# Shaping a nanobody against a BlaI/MecI/CopY family regulator

A valine on a β-strand marked the centre of this site, where aromatic side chains from the nanobody's CDR3 loop converged. The target was a BlaI/MecI/CopY family transcriptional regulator from Actinomycetes, possibly a single domain of it. All structures and binding effects described here were computed, not measured.

Target sequence: MFGLGERESAIMDVLWTAERPMKVREVLDSLEGRRLAYTTVMTILDNLHRKEWVQRAMGGLAYRYVPAFSREEAAARALRQVLQASGDPDGALLYFAESATDRESELLRAALGKKQRRS

Starting nanobody (VHH): QVQLVESGGGPVEAGGSLRLSCAASGRTFSIGTMAWFRQAPGKEREFLSVLRWIDGKTSIADSVKGRFTMSRDPAKITVYLQMNGLKPEDTAVYYCAALTRGIVKPAYATFFNADWGQGTQVTVSS

The two are predicted to dock like this:
Amino acid sequence: MFGLGERESAIMDVLWTAERPMKVREVLDSLEGRRLAYTTVMTILDNLHRKEWVQRAMGGLAYRYVPAFSREEAAARALRQVLQASGDPDGALLYFAESATDRESELLRAALGKKQRRS
Amino acid sequence: QVQLVESGGGPVEAGGSLRLSCAASGRTFSIGTMAWFRQAPGKEREFLSVLRWIDGKTSIADSVKGRFTMSRDPAKITVYLQMNGLKPEDTAVYYCAALTRGIVKPAYATFFNADWGQGTQVTVSS
């Protein structure tokens, strides 16, 4: 999901659901049923930090982690990557627009209107 | 880097109203979130409200809910804090902040670099 592996996606889901910054132990405890080692979760969080998917700060003796962007922002990045990886990004965008639902068209029209009409 | 200029502060009688403004300039295309904070003498900076720029969605701190509202003017790249029913305990320096992400959870503010304004003083007399 979003170009992440299964374990990375599960950890991001925990962080996006959380209402506060989380330590490795707290993330591990939220992954019930996965039977992951503490060091495995720590390594994945370090990799997510290197990939700029999370931010971290020292809180006492351990890092605490937050998502670097929202779930919605992650979805938007994934959509752009799909467009850029297509053989014809302009064509893909046109086909998407042709099949847009009324709700999608409404949102796009409102969002594009905010970008100034003279562009 | 975004420059933020707050205005609209000043003295006000208890029960009164003020509207604060925060105008953004510079690299404003990078703004994902705008927020209001305040700091009373001898206290830590307190979160008041946040606005996600993409859709204008806001969130207000419980301590001021029902009295304070946040809004924006996207053409002027400006946010407002409307403060009603002001009390002496609302006396503080009020700060505007801008973040490059649309994350609106106030506990996360220290995890990201933010651009801050210089602040505007609000003084509520009884």

Residues are numbered sequentially along each chain, without an antibody numbering scheme. The binder's Tyr108, Phe111 and Phe112 surrounded that valine, target Val66, while binder residues 101–103 lay along target Ala68, Phe69 and Glu73. Every change was made in the binder, and each mutant was compared with the reference, the best design up to that point.

## 1. p.Gly102Val and p.Phe112Lys

In CDR3, Gly102 made a backbone hydrogen bond to target Glu73, and Phe112 rested on target Gln55, Val66 and Ala68. The short version for this pair was likely worse binding. No reliable pose emerged. Valine may have crowded the backbone contact, or lysine may have suited the largely nonpolar patch poorly.

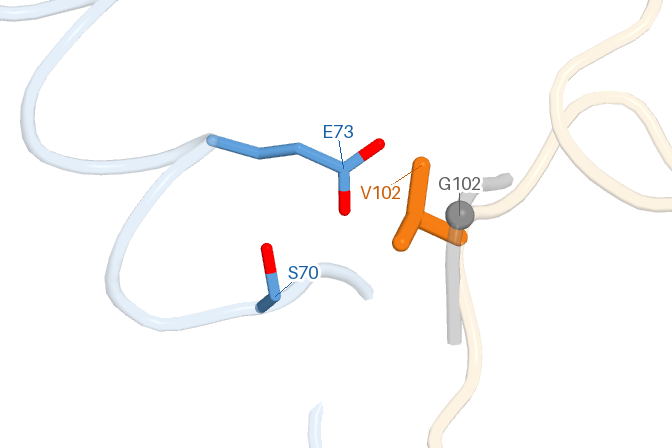
The p.Gly102Val change is overlaid on the reference pose near target Ser70 and Glu73, with the old side chain gray, the new one orange and target residues blue. Here and below, any dashes link polar atoms that lie close in one sampled model; the discussion ignores those that don't recur across predictions.

## 2. p.Ile54Asp

Ile54, in CDR2, only grazed target Lys114. In the model, aspartate rendered the binder less sticky toward the target. The mutant could not be placed with confidence, and so slight an original contact did not explain the loss.

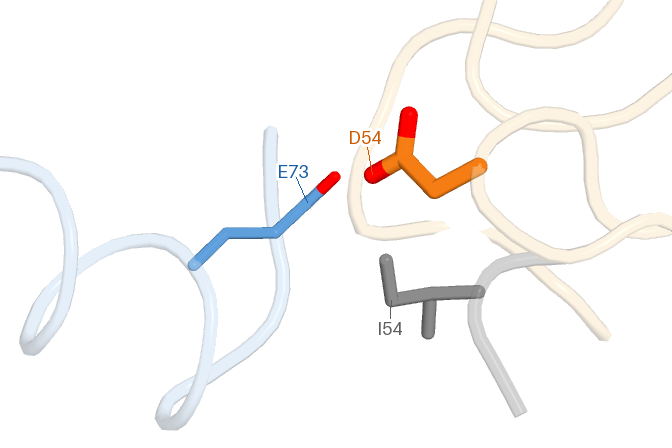
The p.Ile54Asp change is shown with target Glu73.

## 3. p.Gly102Lys, p.Lys105Met and p.Phe111His

Gly102 bonded to target Glu73, Lys105 to the backbone of target Trp16 and Ala18, and Phe111 covered target Pro21, Gln55, Arg56, Ala57, Arg64 and Val66. Introduced together, these changes were a predicted setback for binding. The pose became uncertain. Methionine lacks lysine's hydrogen-bond donor and histidine is more polar than phenylalanine, but no single change could be blamed.

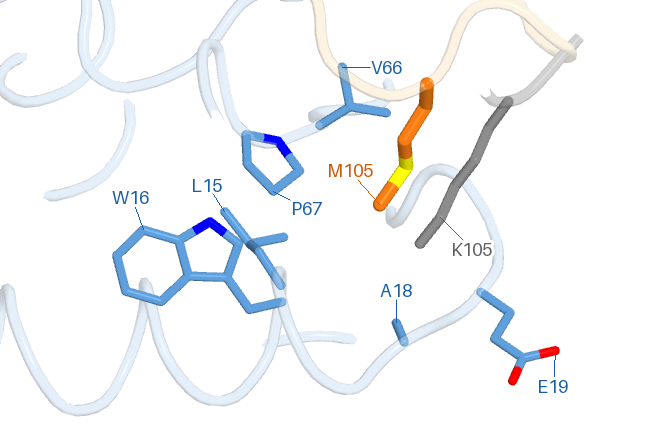
The p.Lys105Met change is shown with target Leu15, Trp16, Ala18, Glu19, Val66 and Pro67.

## 4. p.Phe29Ser, p.Thr33Ala and p.Ala109Met

Neither Phe29 and Thr33 in CDR1 nor Ala109 in CDR3 touched the target steadily. The short version for this trio was likely better binding, and the mutant became the reference. Ser29 brushed target Arg118, while Ala33 and Met109 made no lasting contact. These contacts did not account for the gain, which may have come from altered loop shape.

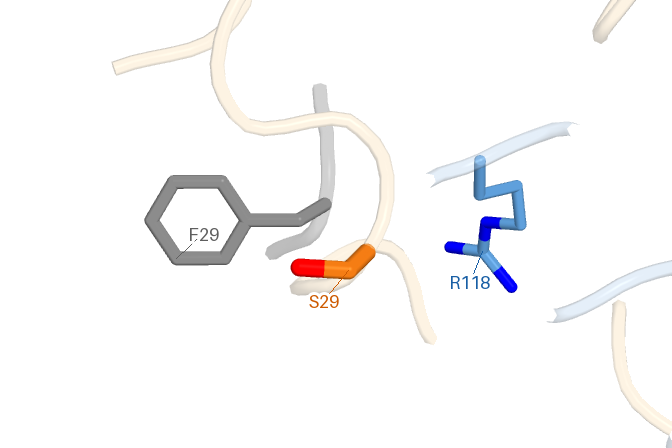
The p.Phe29Ser change is shown with target Arg118.

## 5. p.Tyr108Asp

Tyr108 lay against target Arg20, Pro21, Val66 and Pro67 and hydrogen-bonded to the backbone of target Ala18. Aspartate was predicted to render the binder far less sticky. No convincing complex formed in the model. A short, charged side chain probably could not replace a broad ring on this proline and valine surface.

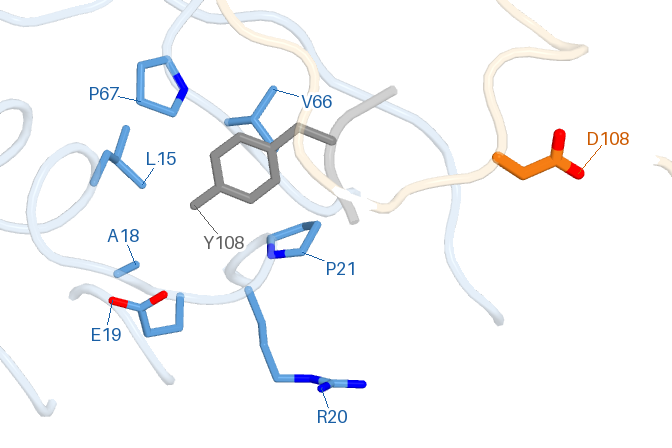
The p.Tyr108Asp change is overlaid on the reference pose among target Leu15, Ala18 to Pro21, Val66 and Pro67.

## 6. p.Arg101Lys, p.Gly102Pro and p.Tyr108Gly

Arg101 leaned on target Phe69, Gly102 bonded to target Glu73, and Tyr108 occupied the patch around target Pro21. In this binder, the combination was a large setback for predicted binding, with no dependable pose. Proline has no backbone NH to donate and glycine leaves no ring to pack, so either could have contributed.

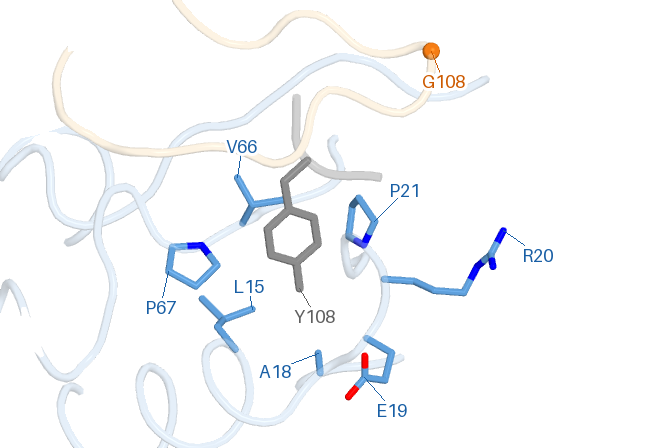
The p.Tyr108Gly change is overlaid on the reference pose among target Leu15, Ala18 to Pro21, Val66 and Pro67.

## 7. p.Thr28His and p.Arg52Lys

In the reference, Thr28 of CDR1 made a backbone hydrogen bond to target Arg118, and Arg52 of CDR2 formed a salt bridge with target Glu72. The short version here was likely much worse binding. The binder's placement was unresolved. Lysine keeps the charge but lacks arginine's reach and forked geometry, a possible cause that was not tested alone.

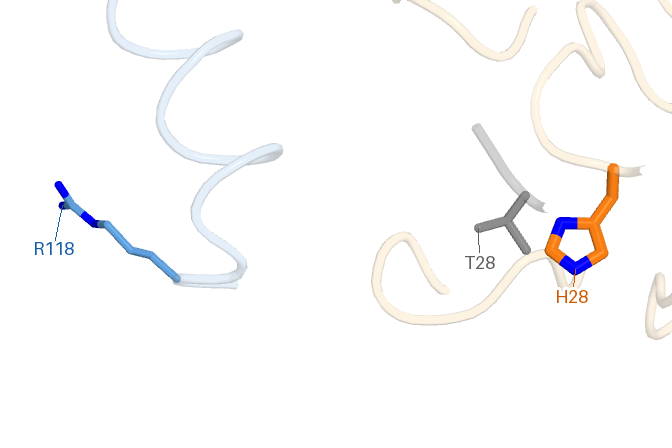
The p.Thr28His change is shown with target Arg118.

## 8. p.Thr28Tyr

This time Thr28, with its backbone bond to target Arg118, changed alone. Tyrosine left the modelled binder about as sticky as before, and the reference stood. Tyr28 merely skimmed target Arg117. The original bond thus seemed dispensable, which cast some suspicion on p.Arg52Lys in the previous mutant.

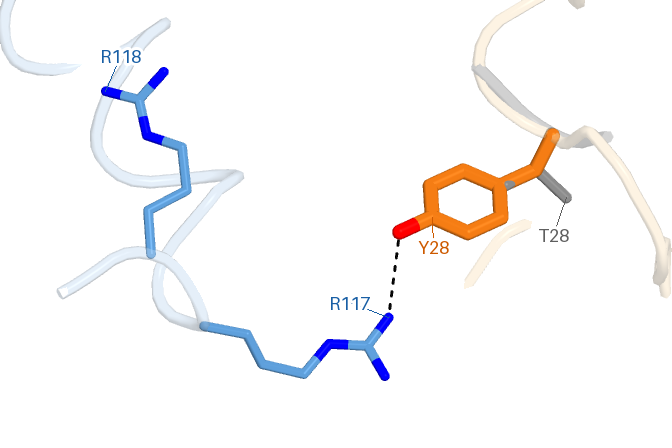
The p.Thr28Tyr change is shown with target Arg117 and Arg118.

## 9. p.Tyr108Leu

Leucine replaced the ring that spanned target Arg20, Pro21, Val66 and Pro67 and bonded to target Ala18. This change was a severe setback for computed binding, and no trustworthy pose remained. Since both leucine and aspartate fared badly, the site apparently needed tyrosine's flat shape, its hydroxyl or both.

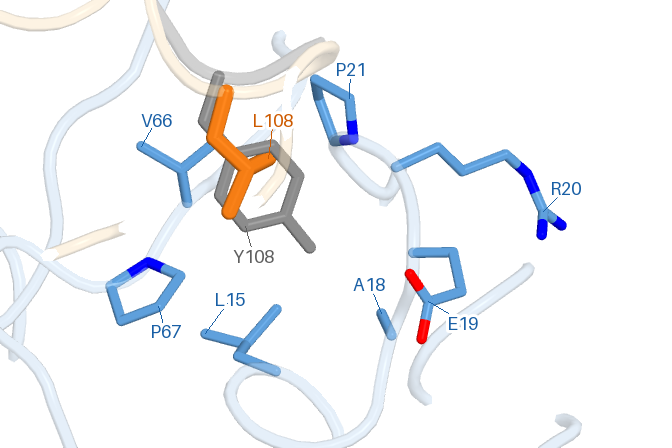
The p.Tyr108Leu change is shown with target Leu15, Ala18 to Pro21, Val66 and Pro67.

## 10. p.Tyr108Thr and p.Phe111Asp

Tyr108 and Phe111 both pressed on target Pro21 and Val66. In short, the pair was likely to bind much worse. The model found no secure arrangement, plausibly because small polar residues left the central nonpolar surface uncovered.

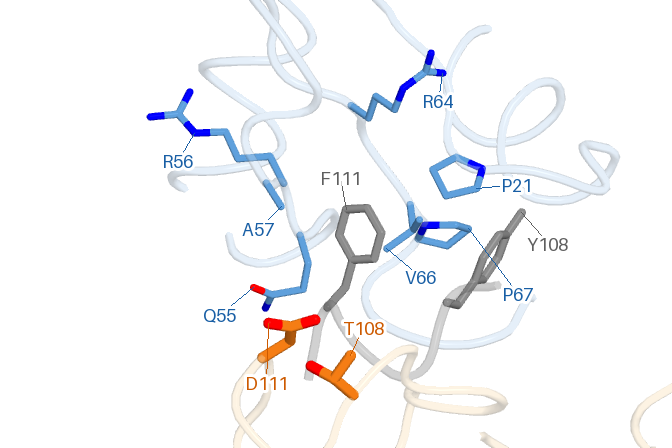
The p.Tyr108Thr and p.Phe111Asp changes are overlaid on the reference pose near target Pro21, Gln55 to Ala57, Arg64, Val66 and Pro67.

## 11. p.Ser30Val, p.Gly102Asp and p.Phe111Val

Ser30 of CDR1 grazed target Arg118, Gly102 bonded to target Glu73, and Phe111 stretched across the target's strands. These changes rendered the binder less sticky in the prediction. Val30 still only grazed Arg118. Asp102 packed against and hydrogen-bonded to target Ser70 but sat near the like charge of Glu73, and Val111 reached only target Val66. Repulsion and lost packing probably outweighed the new bonds.

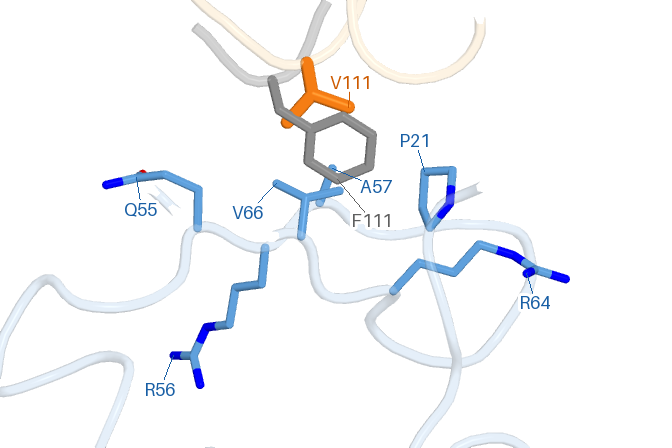
The p.Phe111Val change is shown with target Pro21, Gln55 to Ala57, Arg64 and Val66.

## 12. p.Arg101Gly and p.Phe112Tyr

Arg101 rested on target Phe69, and Phe112 on target Gln55, Val66 and Ala68. Introduced into this binder, the pair was a predicted improvement and was carried forward as the reference.

Tyr112 stayed on Gln55 and Val66 and added a hydrogen bond to the backbone of target Pro67. Gly101 hardly touched target Ala68 and Glu73, but binder Ile103 settled onto target Pro67, Phe69 and Ser70, while binder Phe111 left target Gln55 and Arg56. The added hydroxyl and a more flexible loop may both have helped.

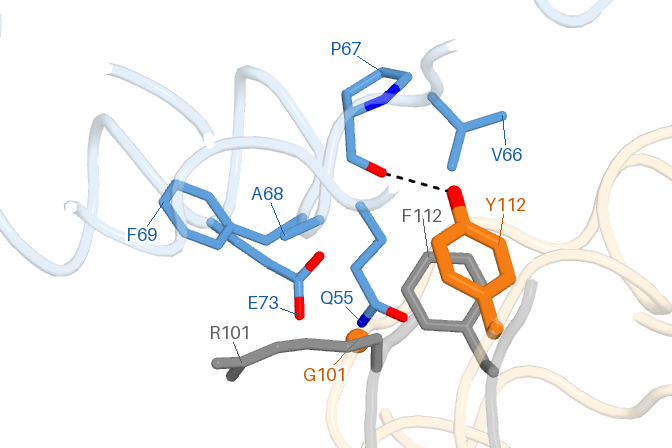
The p.Phe112Tyr and p.Arg101Gly changes are shown with target Gln55, Val66 to Phe69 and Glu73.

## 13. p.Tyr112Phe

This reversion removed only the hydroxyl from Tyr112, the residue bonded to the backbone of target Pro67. The short version was likely much worse binding. Phe112 still packed on target Gln55 and Val66, but the Pro67 bond vanished, as did a backbone bond from binder Asn113 to Gln55. New contacts with target Leu15, Trp16 and Arg20 did not compensate. With Gly101 present, the hydroxyl evidently mattered, probably by anchoring the ring.

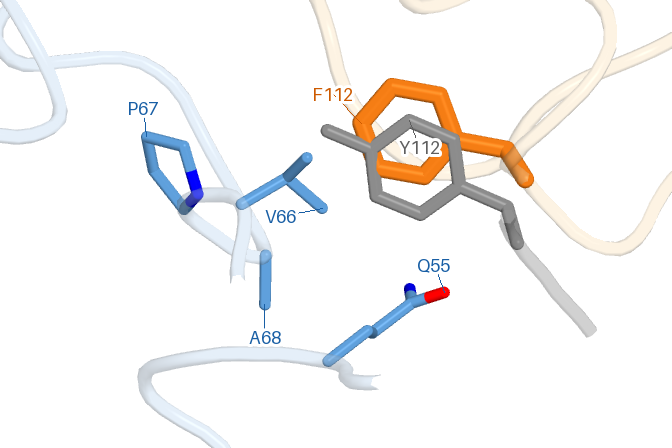
The p.Tyr112Phe change is shown with target Gln55 and Val66 to Ala68.

## 14. p.Gly102Ala, p.Ile103Lys and p.Tyr112Lys

Gly102 bonded to target Glu73, Ile103 lay on target Pro67, Phe69 and Ser70, and Tyr112 bonded to Pro67. The three changes made the modelled binder much less sticky, and its pose was indeterminate. Placing charges where nonpolar surfaces had met was a plausible cause, though alanine's part was unknown.

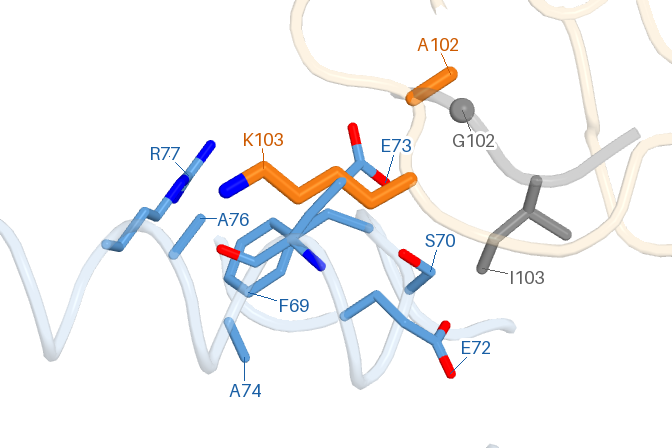
The p.Ile103Lys and p.Gly102Ala changes are overlaid on the reference pose near target Phe69, Ser70, Glu72 to Ala74, Ala76 and Arg77.

## 15. p.Gly102Met, p.Lys105Arg and p.Tyr112His

Gly102, Lys105 and Tyr112 hydrogen-bonded to target Glu73, Ala18 and Pro67, respectively. Together, their replacements were a major setback for expected binding. No credible pose was found. Histidine may have been too short to reach Pro67, but the other changes clouded that reading.

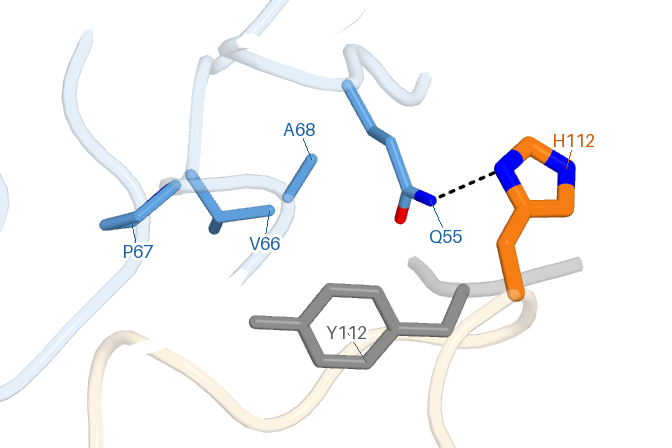
The p.Tyr112His change is shown with target Gln55 and Val66 to Ala68.

## 16. p.Phe111Tyr

Phe111 now packed against target Pro21, Ala57, Arg64 and Val66. The short version for tyrosine was likely better binding, and this mutant became the reference.

Tyr111 kept those contacts and regained target Arg56. Binder Lys105 formed a salt bridge with target Glu19, and binder Tyr108 gained packing on target Pro67 and a bond to the backbone of target Arg20, although binder Asn113 lost its backbone bond to target Gln55. Tyr111 showed no hydrogen bond of its own, so the gain probably reflected wider packing and a resettled loop.

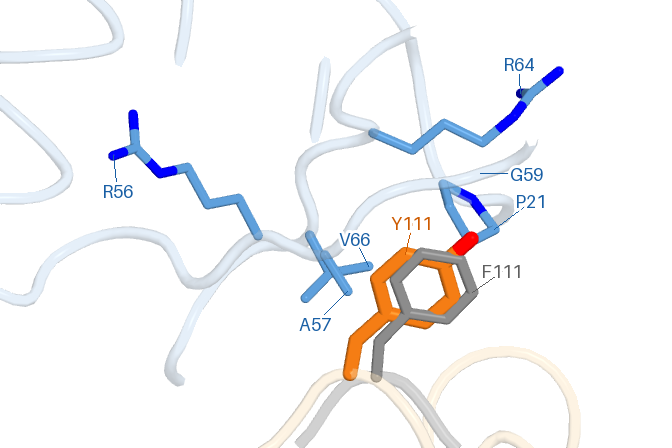
The p.Phe111Tyr change is shown with target Pro21, Arg56, Ala57, Gly59, Arg64 and Val66.

## 17. p.Ala33Ser and p.Gly101Arg

Ala33 had no steady target contact, and Gly101 only brushed target Ala68 and Glu73. In the model, this pair rendered the binder far less sticky. Ser33 stayed clear of the target, while Arg101 bonded to the Ala68 backbone and packed on Ala68 and target Phe69. Contacts also appeared at target Trp16 and Arg118, but binder Ile103 left target Pro67, and binder Lys105 and Tyr108 left target Glu19. Arginine may have gained local contacts at the expense of the loop's overall fit, though serine could not be excluded.

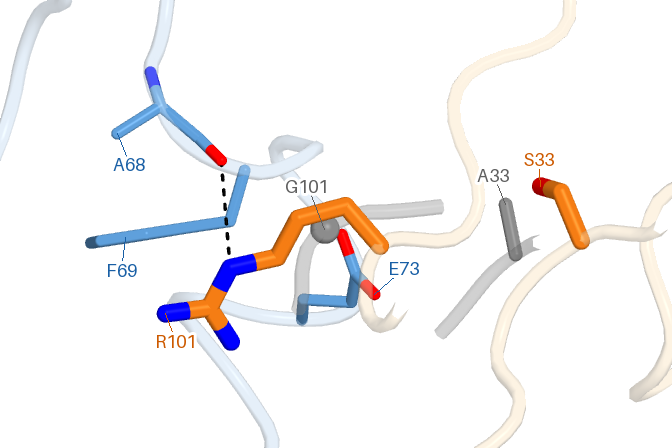
The p.Gly101Arg and p.Ala33Ser changes are shown with target Ala68, Phe69 and Glu73.

## What the target wanted from a binder

Mutant 16 was the best design overall, carrying p.Phe29Ser, p.Thr33Ala, p.Arg101Gly, p.Ala109Met, p.Phe111Tyr and p.Phe112Tyr. It was predicted to bind far better than the starting nanobody, with moderate confidence in the modelled interface.

Final sequence: QVQLVESGGGPVEAGGSLRLSCAASGRTSSIGAMAWFRQAPGKEREFLSVLRWIDGKTSIADSVKGRFTMSRDPAKITVYLQMNGLKPEDTAVYYCAALTGGIVKPAYMTYYNADWGQGTQVTVSS

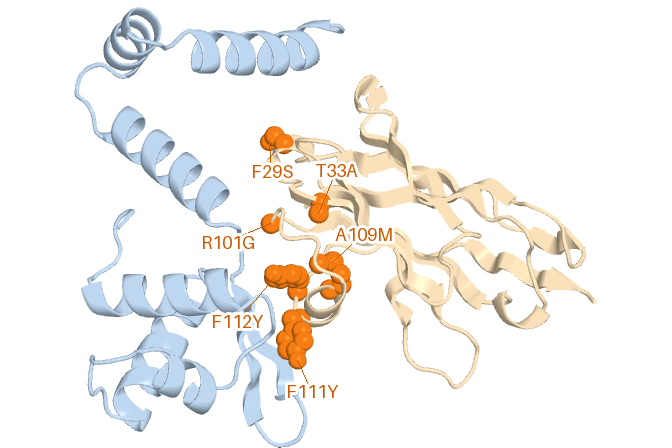
The whole final complex is shown with the target pale blue, the binder pale orange and side chains that differ from the start as orange spheres.

The predictions favored tyrosines at binder positions 108, 111 and 112, clustered around target Val66. Tyr108 covered the target's Glu19–Pro21 loop and bonded to its backbone, Tyr111 spread over the neighbouring strands, and Tyr112 bonded to the backbone of target Pro67.

Around this core, the favored binder had glycines at 101 and 102, nonpolar Ile103 on target Pro67, Phe69 and Ser70, and positive Lys105 opposite target Glu19. These preferences were less certain, because none of those positions was changed alone. Binder Asn113 also hydrogen-bonded to target Gln55, and framework Arg72 remained near the like charge of target Lys114.

The predictions argued against small, aliphatic or charged replacements for the three rings, against removing the hydroxyl at 112 and against aspartate at 54. More tentatively, they disfavored any side chain at 102, arginine at 101 and lysine in place of Arg52.